Client: The target is a Rap1a immunity protein domain-containing protein from an unclassified Sphingomonas.

Target sequence: MSVGTFLTRADALKAQGIGAMLSPEFAALRDEAKAATRQLRAEDEARRAAGKRPIACVPEGSSVGIMKMLDGLNALSPAEKKQPLKDGYARVLAKRYPCG

Starting nanobody: QVQLQESGGGLVQAGGSLRLSCAASGRIDNIYLMGWFRKAPGKEREFVAAIDYSDGKIYYADSVKGRFAFSRDNAKNTVYLQMNSLKPEDTAVYYCVAIREEPNGIKVFTLEVYWGQGTQVTVSS

Co-folded model of the target and the binder:
Amino acid sequence: MSVGTFLTRADALKAQGIGAMLSPEFAALRDEAKAATRQLRAEDEARRAAGKRPIACVPEGSSVGIMKMLDGLNALSPAEKKQPLKDGYARVLAKRYPCG
Amino acid sequence: QVQLQESGGGLVQAGGSLRLSCAASGRIDNIYLMGWFRKAPGKEREFVAAIDYSDGKIYYADSVKGRFAFSRDNAKNTVYLQMNSLKPEDTAVYYCVAIREEPNGIKVFTLEVYWGQGTQVTVSS
């Protein structure tokens, strides 16, 4: 799922109100987000095992919440929004917590 | 992990009242929503009432507006559902639900959903 598609579906779900928060569409979007974060974690672990630069340099005690991540994804360029959701997450983290 | 303990269900005559309680324990930081859903035999789970923890706004299903009142006690990490003017159609297992923002290993959060075990409400005619 691309960043753009994810954002469009998330906006449509939010417009349905709080009663939709446990709907099948909510579950689908949550699963897409969890898959993206799992893929990103696996990639980051592989880079570290290979001695490569990490995806981002998040300070101890820092993290990105769901609302901050949605804001970051919305601020991505049109070209970046065509990328898979995992790559969008990586871009938001790298912009927010650069390594160098 | 969030543990949810419901209480207050039972048998009541139509027109009567019951008060449900749900106490949350465990990892109760970063809760975004707490609420109540119900399941009657042969029906899917149905939204009843919830509070959005970000702004304190309370929401009700149309079928219960004016009859049910949602409240919370932040000091006890407990939410309540005061159910008045009960009808046979309100007969269901009532479930407490919490949605919590939870971290993963790359410092990114996702949503997790926690359900209580349910409490039976039976309204006789």
């Amino acid at each position: 799922m691309s960043v753009g598609t994810f954002l469009t579906r998330a906006d449509a779900l939010k417009a349905q109100g709080i009663g939709a928060m446990l709907s099948p569409e909510f579950a689908a979007l949550r699963d897409e987000a969890k898959a993206a974060t799992r893929q990103l974690r696996a990639e980051d672990e592989a880079r570290r095992a290979a001695g490569k630069r990490p995806i981002a340099c998040v300070p101890e005690g820092s993290s990105v919440g769901i609302m901050k991540m949605l804001d970051g994804l919305n601020a991505l360029s049109p070209a970046e929004k065509k990328q898979p959701l995992k790559d969008g997450y990586a871009r938001v983290l790298a912009k927010r917590y650069p390594c160098g | 992990q969030v543990q949810l303990q419901e209480s207050g269900g039972g048998l009541v005559q139509a027109g009567g009242s019951l008060r449900l309680s749900c106490a949350a324990s465990g990892r109760i930081d970063n809760i975004y929503l707490m609420g109540w859903f119900r399941k009657a035999p042969g029906k899917e789970r149905e939204f009843v009432a919830a509070i959005d923890y970000s702004d304190g706004k309370i929401y009700y299903a149309d079928s219960v507006k004016g009859r049910f009142a949602f409240s919370r006690d932040n000091a006890k990490n407990t939410v309540y559902l005061q159910m008045n003017s009960l009808k046979p159609e309100d007969t269901a297992v009532y479930y407490c639900v919490a949605i919590r923002e939870e971290p993963n290993g790359i410092k990114v959060f996702t949503l997790e959903v926690y359900w209580g075990q349910g409490t039976q409400v039976t309204v006789s005619s």

Consultant: Every structure and binding outcome here is computed, not measured.

Client: Numbering each chain sequentially, the first mutant changes the nanobody's Gly105 to Thr and Glu112 to His, both in CDR3. Gly105 grazes target Arg41, and Glu112 forms a salt bridge with target Lys34. What happens?

Consultant: It ranks far worse than the starting design, which remains the baseline. No reliable binding pose emerges. Losing the charge pair could be responsible, as could crowding the loop at the glycine, but the two cannot be separated.

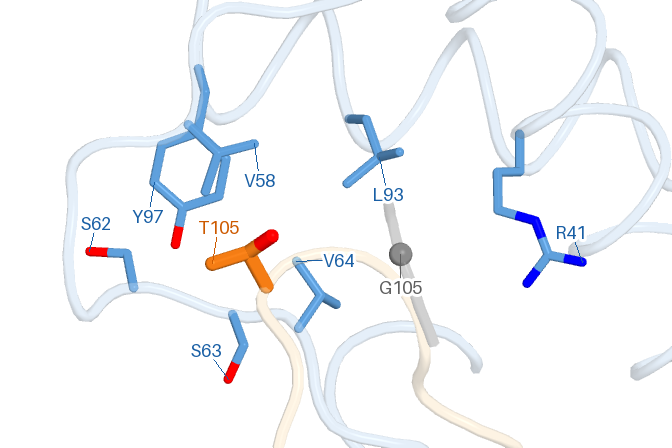
Gly105 to Thr, overlaid on the earlier pose near target Arg41, Val58 and Ser63, with the old side chain gray, the new one orange and target residues blue. These views use one predicted model apiece and draw its polar contacts as dashes; only those that persist from model to model count as bonds in the text.

Client: What about Val108 to Asp? This CDR3 valine nestles among target Thr37, Met69, Tyr89 and Leu93.

Consultant: That mutant is predicted to bind far worse, and its placement on the target becomes uncertain. The pocket is largely hydrophobic, so a carboxylate would probably give up its water without finding a compensating charge.

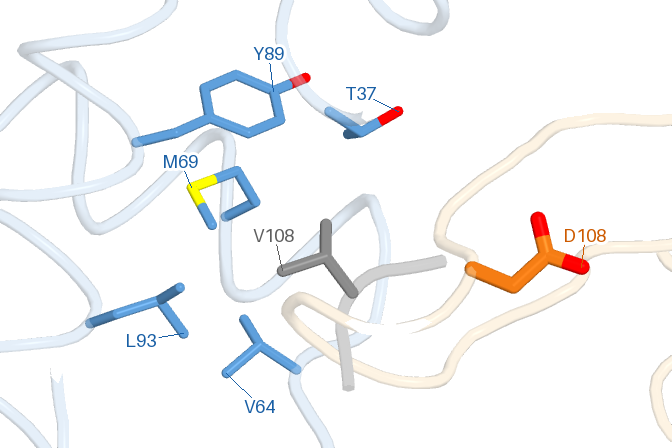
Val108 to Asp, overlaid on the earlier pose among target Thr37, Met69, Tyr89 and Leu93.

Client: Next come Glu101 to Gln and Lys107 to Ile, in CDR3. Glu101 touches target Ile66 and hydrogen-bonds to its backbone. Lys107 lies against target Val58 and Ser63, with a backbone-to-backbone hydrogen bond to Val64.

Consultant: The pair underperforms badly in silico, leaving no trustworthy pose. Glutamine may be a poorer partner for the target backbone, or branched isoleucine may fit the loop badly. Either could account for it.

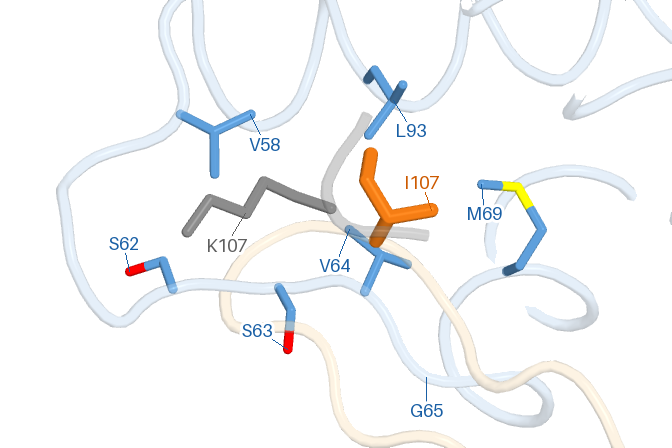
Lys107 to Ile, overlaid on the earlier pose beside target Val58, Ser63 and Val64.

Client: Suppose we combine Tyr59 to Met in CDR2 with Asn104 to Thr and Leu111 to Asp in CDR3. Tyr59 contacts target Ile18, Asn104 hydrogen-bonds to target Thr37, and Leu111 rests on target Phe26, Arg30 and Ile66.

Consultant: Together they are predicted to weaken binding greatly, again without a dependable pose. I suspect the aspartate, which brings a charge to hydrophobic Phe26 and Ile66, although this mutant does not isolate it.

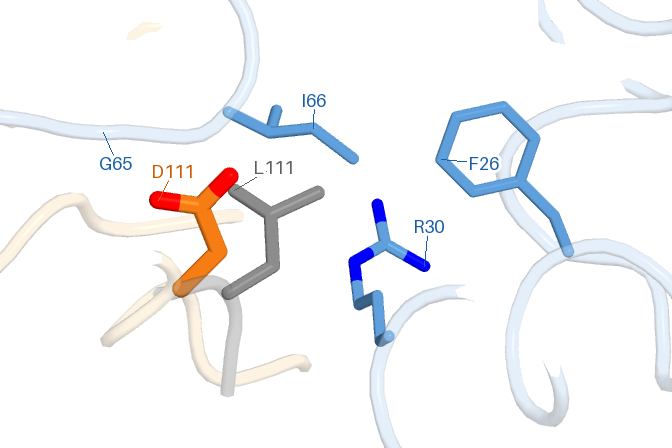
Leu111 to Asp, with target Phe26, Arg30, Gly65 and Ile66.

Client: How does Phe109 to Leu fare? The CDR3 phenylalanine covers target Ser63 and Gly65, while its backbone hydrogen-bonds to that of Val64.

Consultant: It ranks better and becomes the baseline. Leucine keeps those interactions and also packs against target Val64. A smaller, nonaromatic side chain may settle more easily along this target loop.

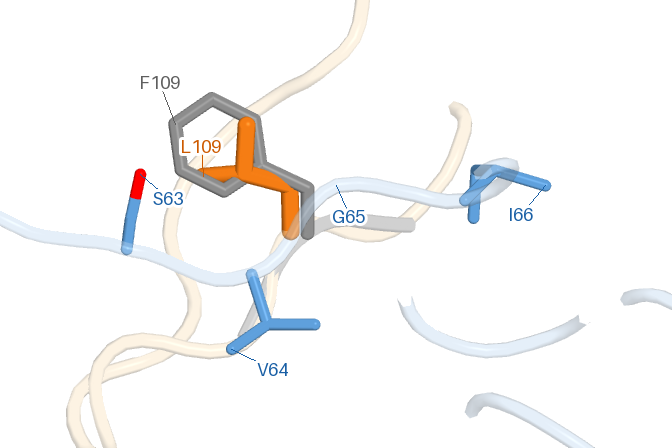
Phe109 to Leu, beside target Ser63, Val64, Gly65 and Ile66.

Client: On that baseline, consider Tyr32 to Phe in CDR1, plus Asn104 to Thr. Tyr32 only brushes target Met21, and Asn104 has its hydrogen bond to target Thr37.

Consultant: This mutant outperforms the baseline in silico, so both mutations carry forward. Phe32 packs on target Ile66, and Thr104 trades the hydrogen bond for packing against Thr37. Framework Phe47 gains target Ile18, while Lys107 loses target Ser63 and Leu109 loses its packing on Val64. Removing the tyrosine hydroxyl may suit the hydrophobic surface, but neither mutation can claim the gain alone.

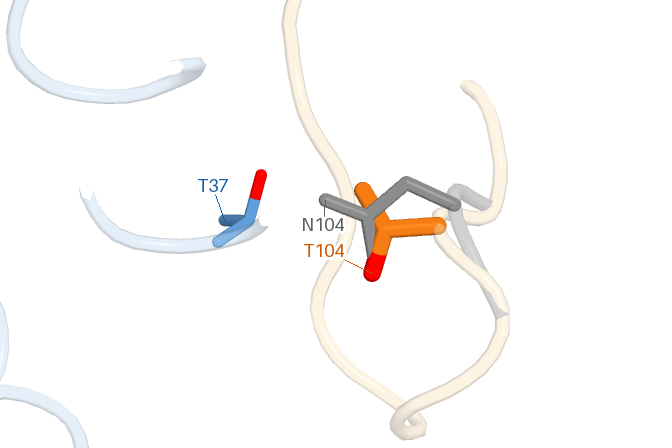
Asn104 to Thr, next to target Thr37.

Client: And Thr104 to Val, where the threonine now sits against target Thr37?

Consultant: Predicted binding is worse. Val104 contacts target Arg38 instead, and nearby Ile106 moves from target Thr37 to Asp44, while Leu109 regains target Val64. Valine has nearly the shape of threonine, so the hydroxyl may help position this part of the loop.

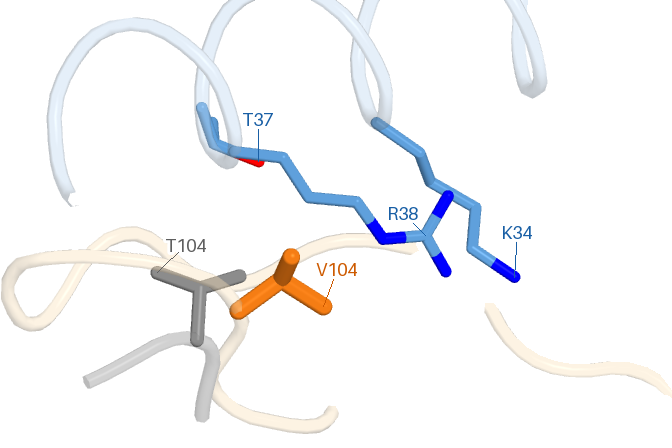
Thr104 to Val, with target Lys34, Thr37 and Arg38.

Client: Take the same exchange further along CDR3: Thr110 to Val. Thr110 leans on target Lys34.

Consultant: It ranks about the same, and the baseline stands. Valine keeps the Lys34 contact, which suggests that shape matters more than the hydroxyl here.

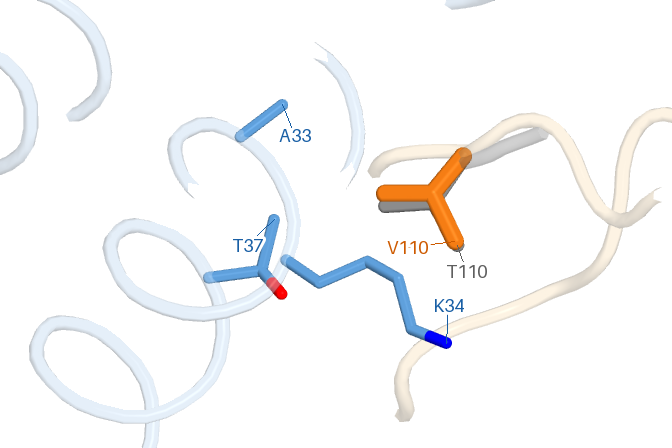
Thr110 to Val, near target Ala33, Lys34 and Thr37.

Client: What does Tyr59 to Asn do? The CDR2 tyrosine lies against target Ile18.

Consultant: Predicted binding is essentially unchanged, so Tyr59 stays. Asparagine still reaches Ile18, although the nanobody's Val113 loses contact with target Phe26. The aromatic ring appears dispensable.

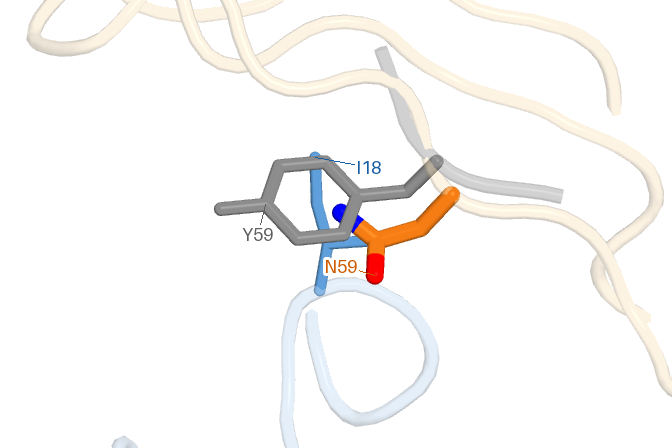
Tyr59 to Asn, beside target Ile18.

Client: Now Met34 to Ser, Lys107 to Gly and Thr110 to Val together. Met34, in CDR1, has no consistent target contact. Lys107 touches target Val58 and bonds to the Val64 backbone, and Thr110 touches target Lys34.

Consultant: The combination is predicted to strengthen binding and becomes the baseline. Ser34 makes no lasting contact either, and Val110 stays on Lys34. Gly107 gives up Val58 but keeps the backbone bond. Since Thr110 to Val was neutral alone, the gain probably involves the other mutations. Glycine may let the loop fit more comfortably, though an indirect effect of Ser34 is also possible.

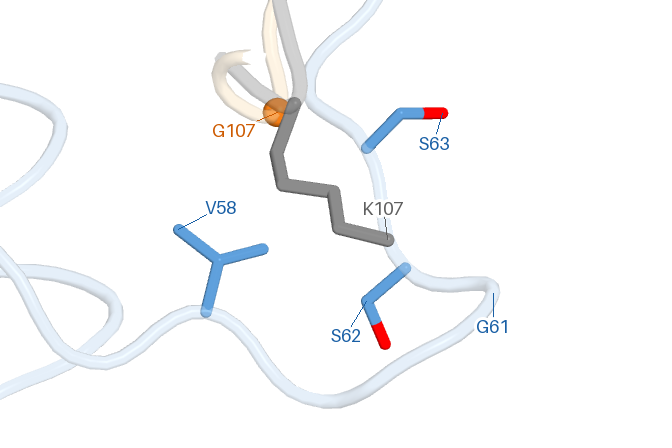
Lys107 to Gly, with target Val58, Gly61, Ser62 and Ser63.

Client: Does Ile28 to Thr matter? This CDR1 residue has no stable contact with the target.

Consultant: The mutant ranks level with the baseline and is not kept. Threonine also stays clear of the target, which probably explains the indifference.

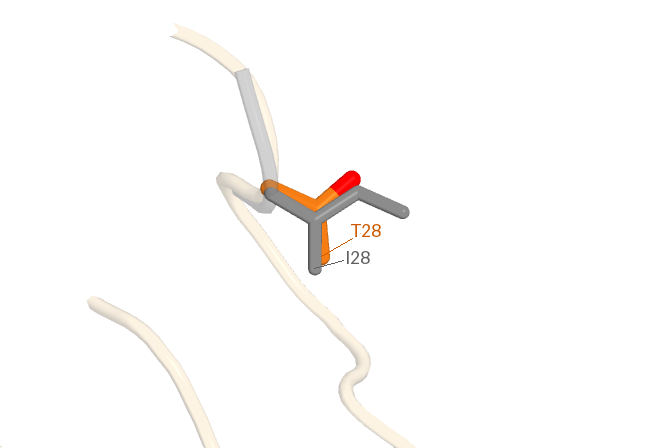
Ile28 to Thr, with no target residue close enough to draw.

Client: How about Thr104 to Asp with Gly107 to Tyr? In this baseline, Thr104 packs on target Thr37 and has a backbone hydrogen bond to Arg41. Gly107 bonds to the backbone of target Val64.

Consultant: That ranks far worse. Asp104 only skims Thr37 and Arg38, and the Arg41 bond is gone. Tyr107 keeps its backbone bond and reaches target Val58. The looser contact at 104 and the added bulk at 107 are both plausible causes.

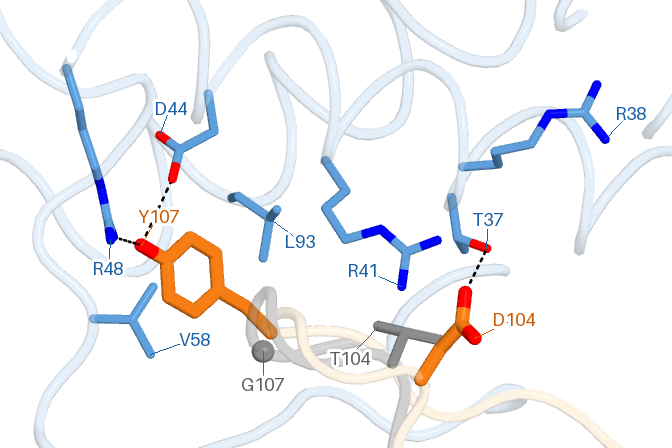
Gly107 to Tyr and Thr104 to Asp, with target Thr37, Arg38, Arg41 and Val58.

Client: Then there is Ile106 to Ser, in CDR3. The isoleucine spans target Thr37, Leu40 and Arg41.

Consultant: It performs about as well in silico, and the baseline keeps Ile106. Serine retains only the Arg41 contact. The lost packing would suggest a penalty, so the contacts do not explain this result.

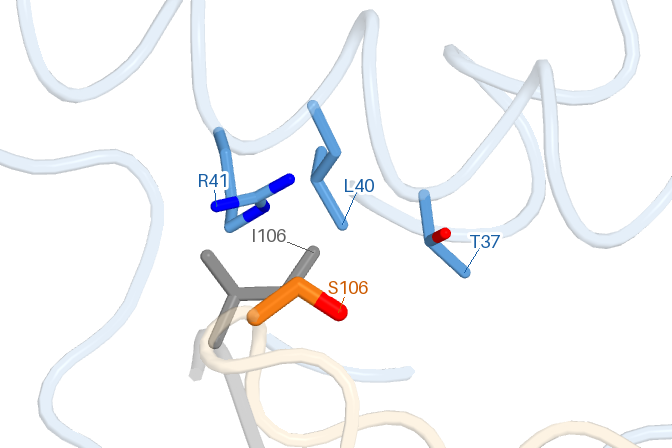
Ile106 to Ser, against target Thr37, Leu40 and Arg41.

Client: What follows from Glu101 to Pro with Thr104 to Ala? Glu101 hydrogen-bonds to the backbone of target Ile66, and Thr104 engages target Thr37 and Arg41.

Consultant: The mutant is predicted to bind worse. Pro101 hardly reaches Ile66, and Ala104 keeps Thr37 but loses the Arg41 bond. Phe32 comes off target Ile66 and Met67, Leu109 picks up Ile66, and Ile106 shifts from target Thr37 to Asp44 and Leu93. The new packing apparently fails to offset the losses, though the blame cannot be divided.

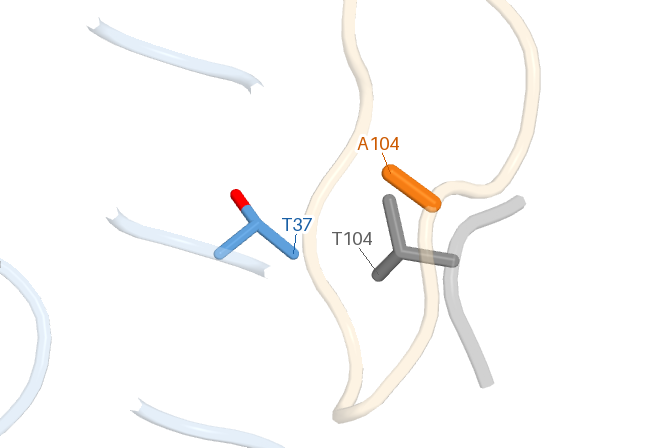
Thr104 to Ala, next to target Thr37.

Client: And Leu109 to Trp? Leucine lies along target Ser63, Val64 and Gly65, with the backbone bond to Val64.

Consultant: Tryptophan underperforms in silico. It keeps the backbone bond and adds a hydrogen bond to Ser63, but no longer packs on Val64. Phe32 loses target Ile66 and Met67, and Leu111 loses Ile66 too. The large ring probably displaces its neighbors, consistent with leucine also ranking above phenylalanine.

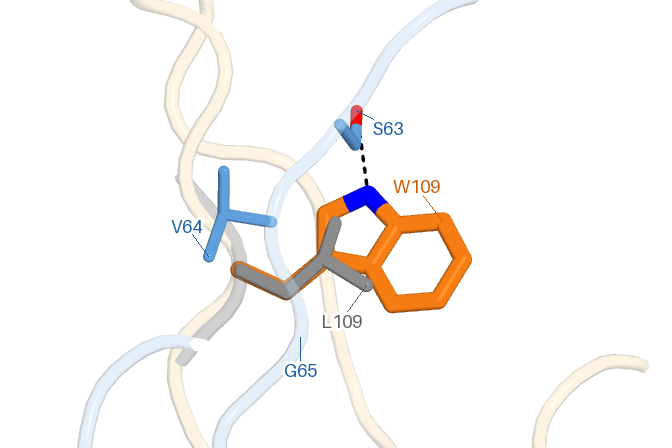
Leu109 to Trp, beside target Ser63, Val64 and Gly65.

Client: Consider Leu33 to Thr, Thr104 to Val and Leu109 to Pro. Leu33, in CDR1, contacts target Ile18. Thr104 meets target Thr37 and Arg41, and Leu109 runs along target Ser63 to Gly65, bonding to Val64.

Consultant: This set is predicted to weaken binding sharply. Thr33 keeps Ile18 and Val104 keeps Thr37, but the Arg41 bond disappears. Pro109 packs on target Val64, Gly65, Ile66 and Met69 without the backbone bond, as expected of a residue lacking an amide hydrogen. Other contacts rearrange, with Phe32 losing target Met67 and Leu111 losing target Arg30. Proline is a likely contributor, but Val104 was already unfavorable alone.

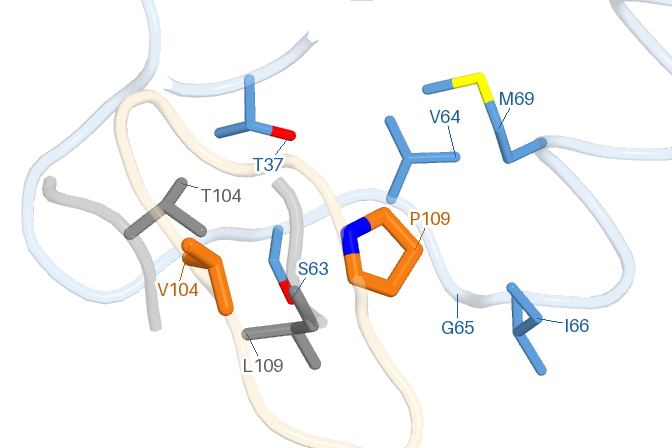
Leu109 to Pro and Thr104 to Val, with target Thr37, Val64, Gly65, Ile66 and Met69.

Client: What about Leu33 to Asp by itself, at that contact with target Ile18?

Consultant: It ranks worse. Aspartate makes only glancing contact with target Ile18 and Met21. The nanobody's Ala50 picks up Ile18, but Ile99 loses target Leu22. A charge is probably a poor match for this hydrophobic patch.

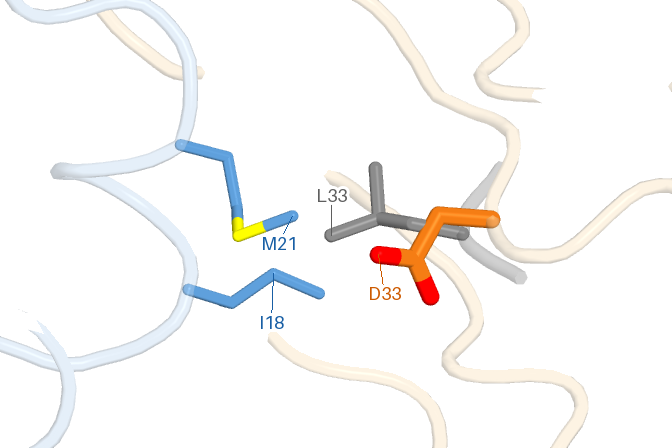
Leu33 to Asp, near target Ile18 and Met21.

Client: How does Gly107 to Leu compare? Glycine contributes only its backbone bond to target Val64.

Consultant: Leucine is predicted to bind far worse. It keeps that bond and adds packing on target Val58 and Ser62, yet Thr104 loses its bond to target Arg41 and Leu111 loses target Ile66. A bulky hydrophobic group here seems to shift the loop. That would also fit the isoleucine and tyrosine mutants, while the original flexible lysine was accommodated.

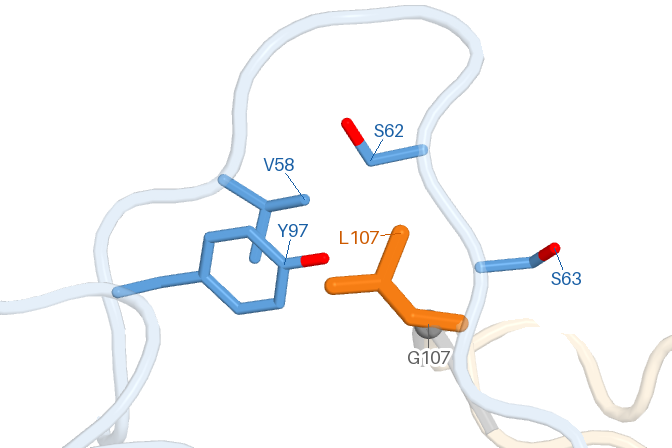
Gly107 to Leu, with target Val58, Ser62, Ser63 and Tyr97.

Client: In CDR2, take Asp52 to Arg with Tyr59 to His. Asp52 just brushes target Ile18, and Tyr59 packs against it.

Consultant: The ranking hardly moves, so neither is kept. Arg52 remains marginal and His59 holds the Ile18 contact. Ala50 gains target Ile18 and Ile99 gains target Phe26, with no evident benefit. This edge of the interface seems tolerant, even of a charge reversal.

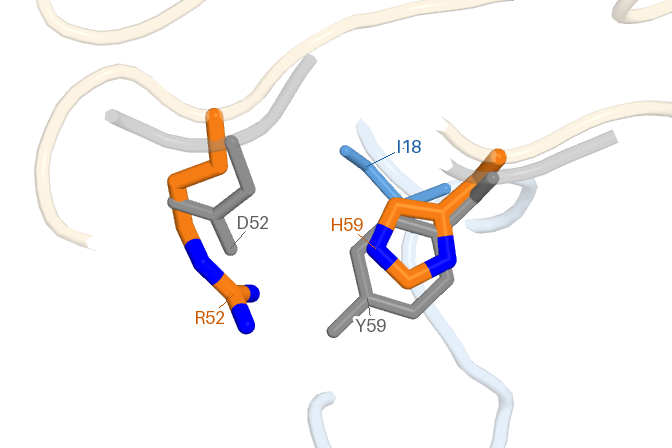
Tyr59 to His and Asp52 to Arg, beside target Ile18.

Client: Which design comes out best overall?

Consultant: The one carrying Tyr32 to Phe, Met34 to Ser, Asn104 to Thr, Lys107 to Gly, Phe109 to Leu and Thr110 to Val. It ranks far better than the starting nanobody, and its interface is predicted with confidence.

Final sequence: QVQLQESGGGLVQAGGSLRLSCAASGRIDNIFLSGWFRKAPGKEREFVAAIDYSDGKIYYADSVKGRFAFSRDNAKNTVYLQMNSLKPEDTAVYYCVAIREEPTGIGVLVLEVYWGQGTQVTVSS

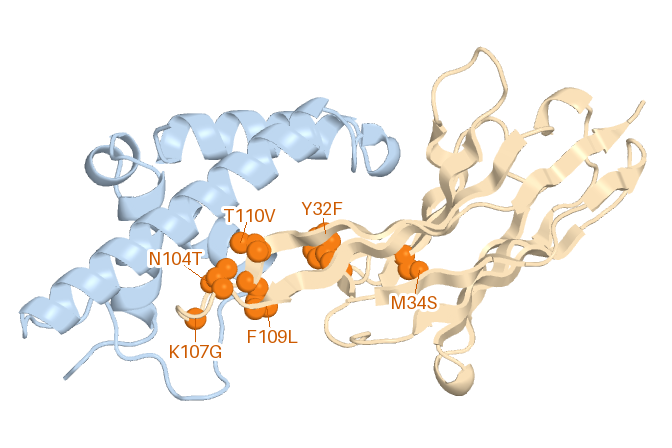
The whole final complex, with the target pale blue, the nanobody pale orange and side chains that differ from the start as orange spheres.

Client: So what does this target want from a binder?

Consultant: The predictions favor a CDR3 that pairs its backbone with target Val64 at positions 107 and 109, with glycine at the former and a medium-sized leucine at the latter. Hydrophobic Val108 fills the pocket by target Met69, Tyr89 and Leu93, while Leu111 and Phe32 cover target Ile66. Leu33 and Phe47 meet target Ile18. Phe37, Val97, Ile99, Val113 and Trp115 surround target Leu22, although those were never varied.

Among polar residues, the predictions favor a small, neutral threonine at 104, beside target Thr37. The best design also retains Glu101 against the target's Ile66 backbone and Glu112 paired with target Lys34, though neither was changed alone. Binder positions 28, 52, 59, 106 and 110 tolerate the substitutions tried.

The predictions argue against aspartate at 33, 108 and probably 111, bulky hydrophobic residues at 107, and tryptophan or probably proline at 109. They favor keeping the loop's overall fit, since added local contacts can come at the cost of others nearby.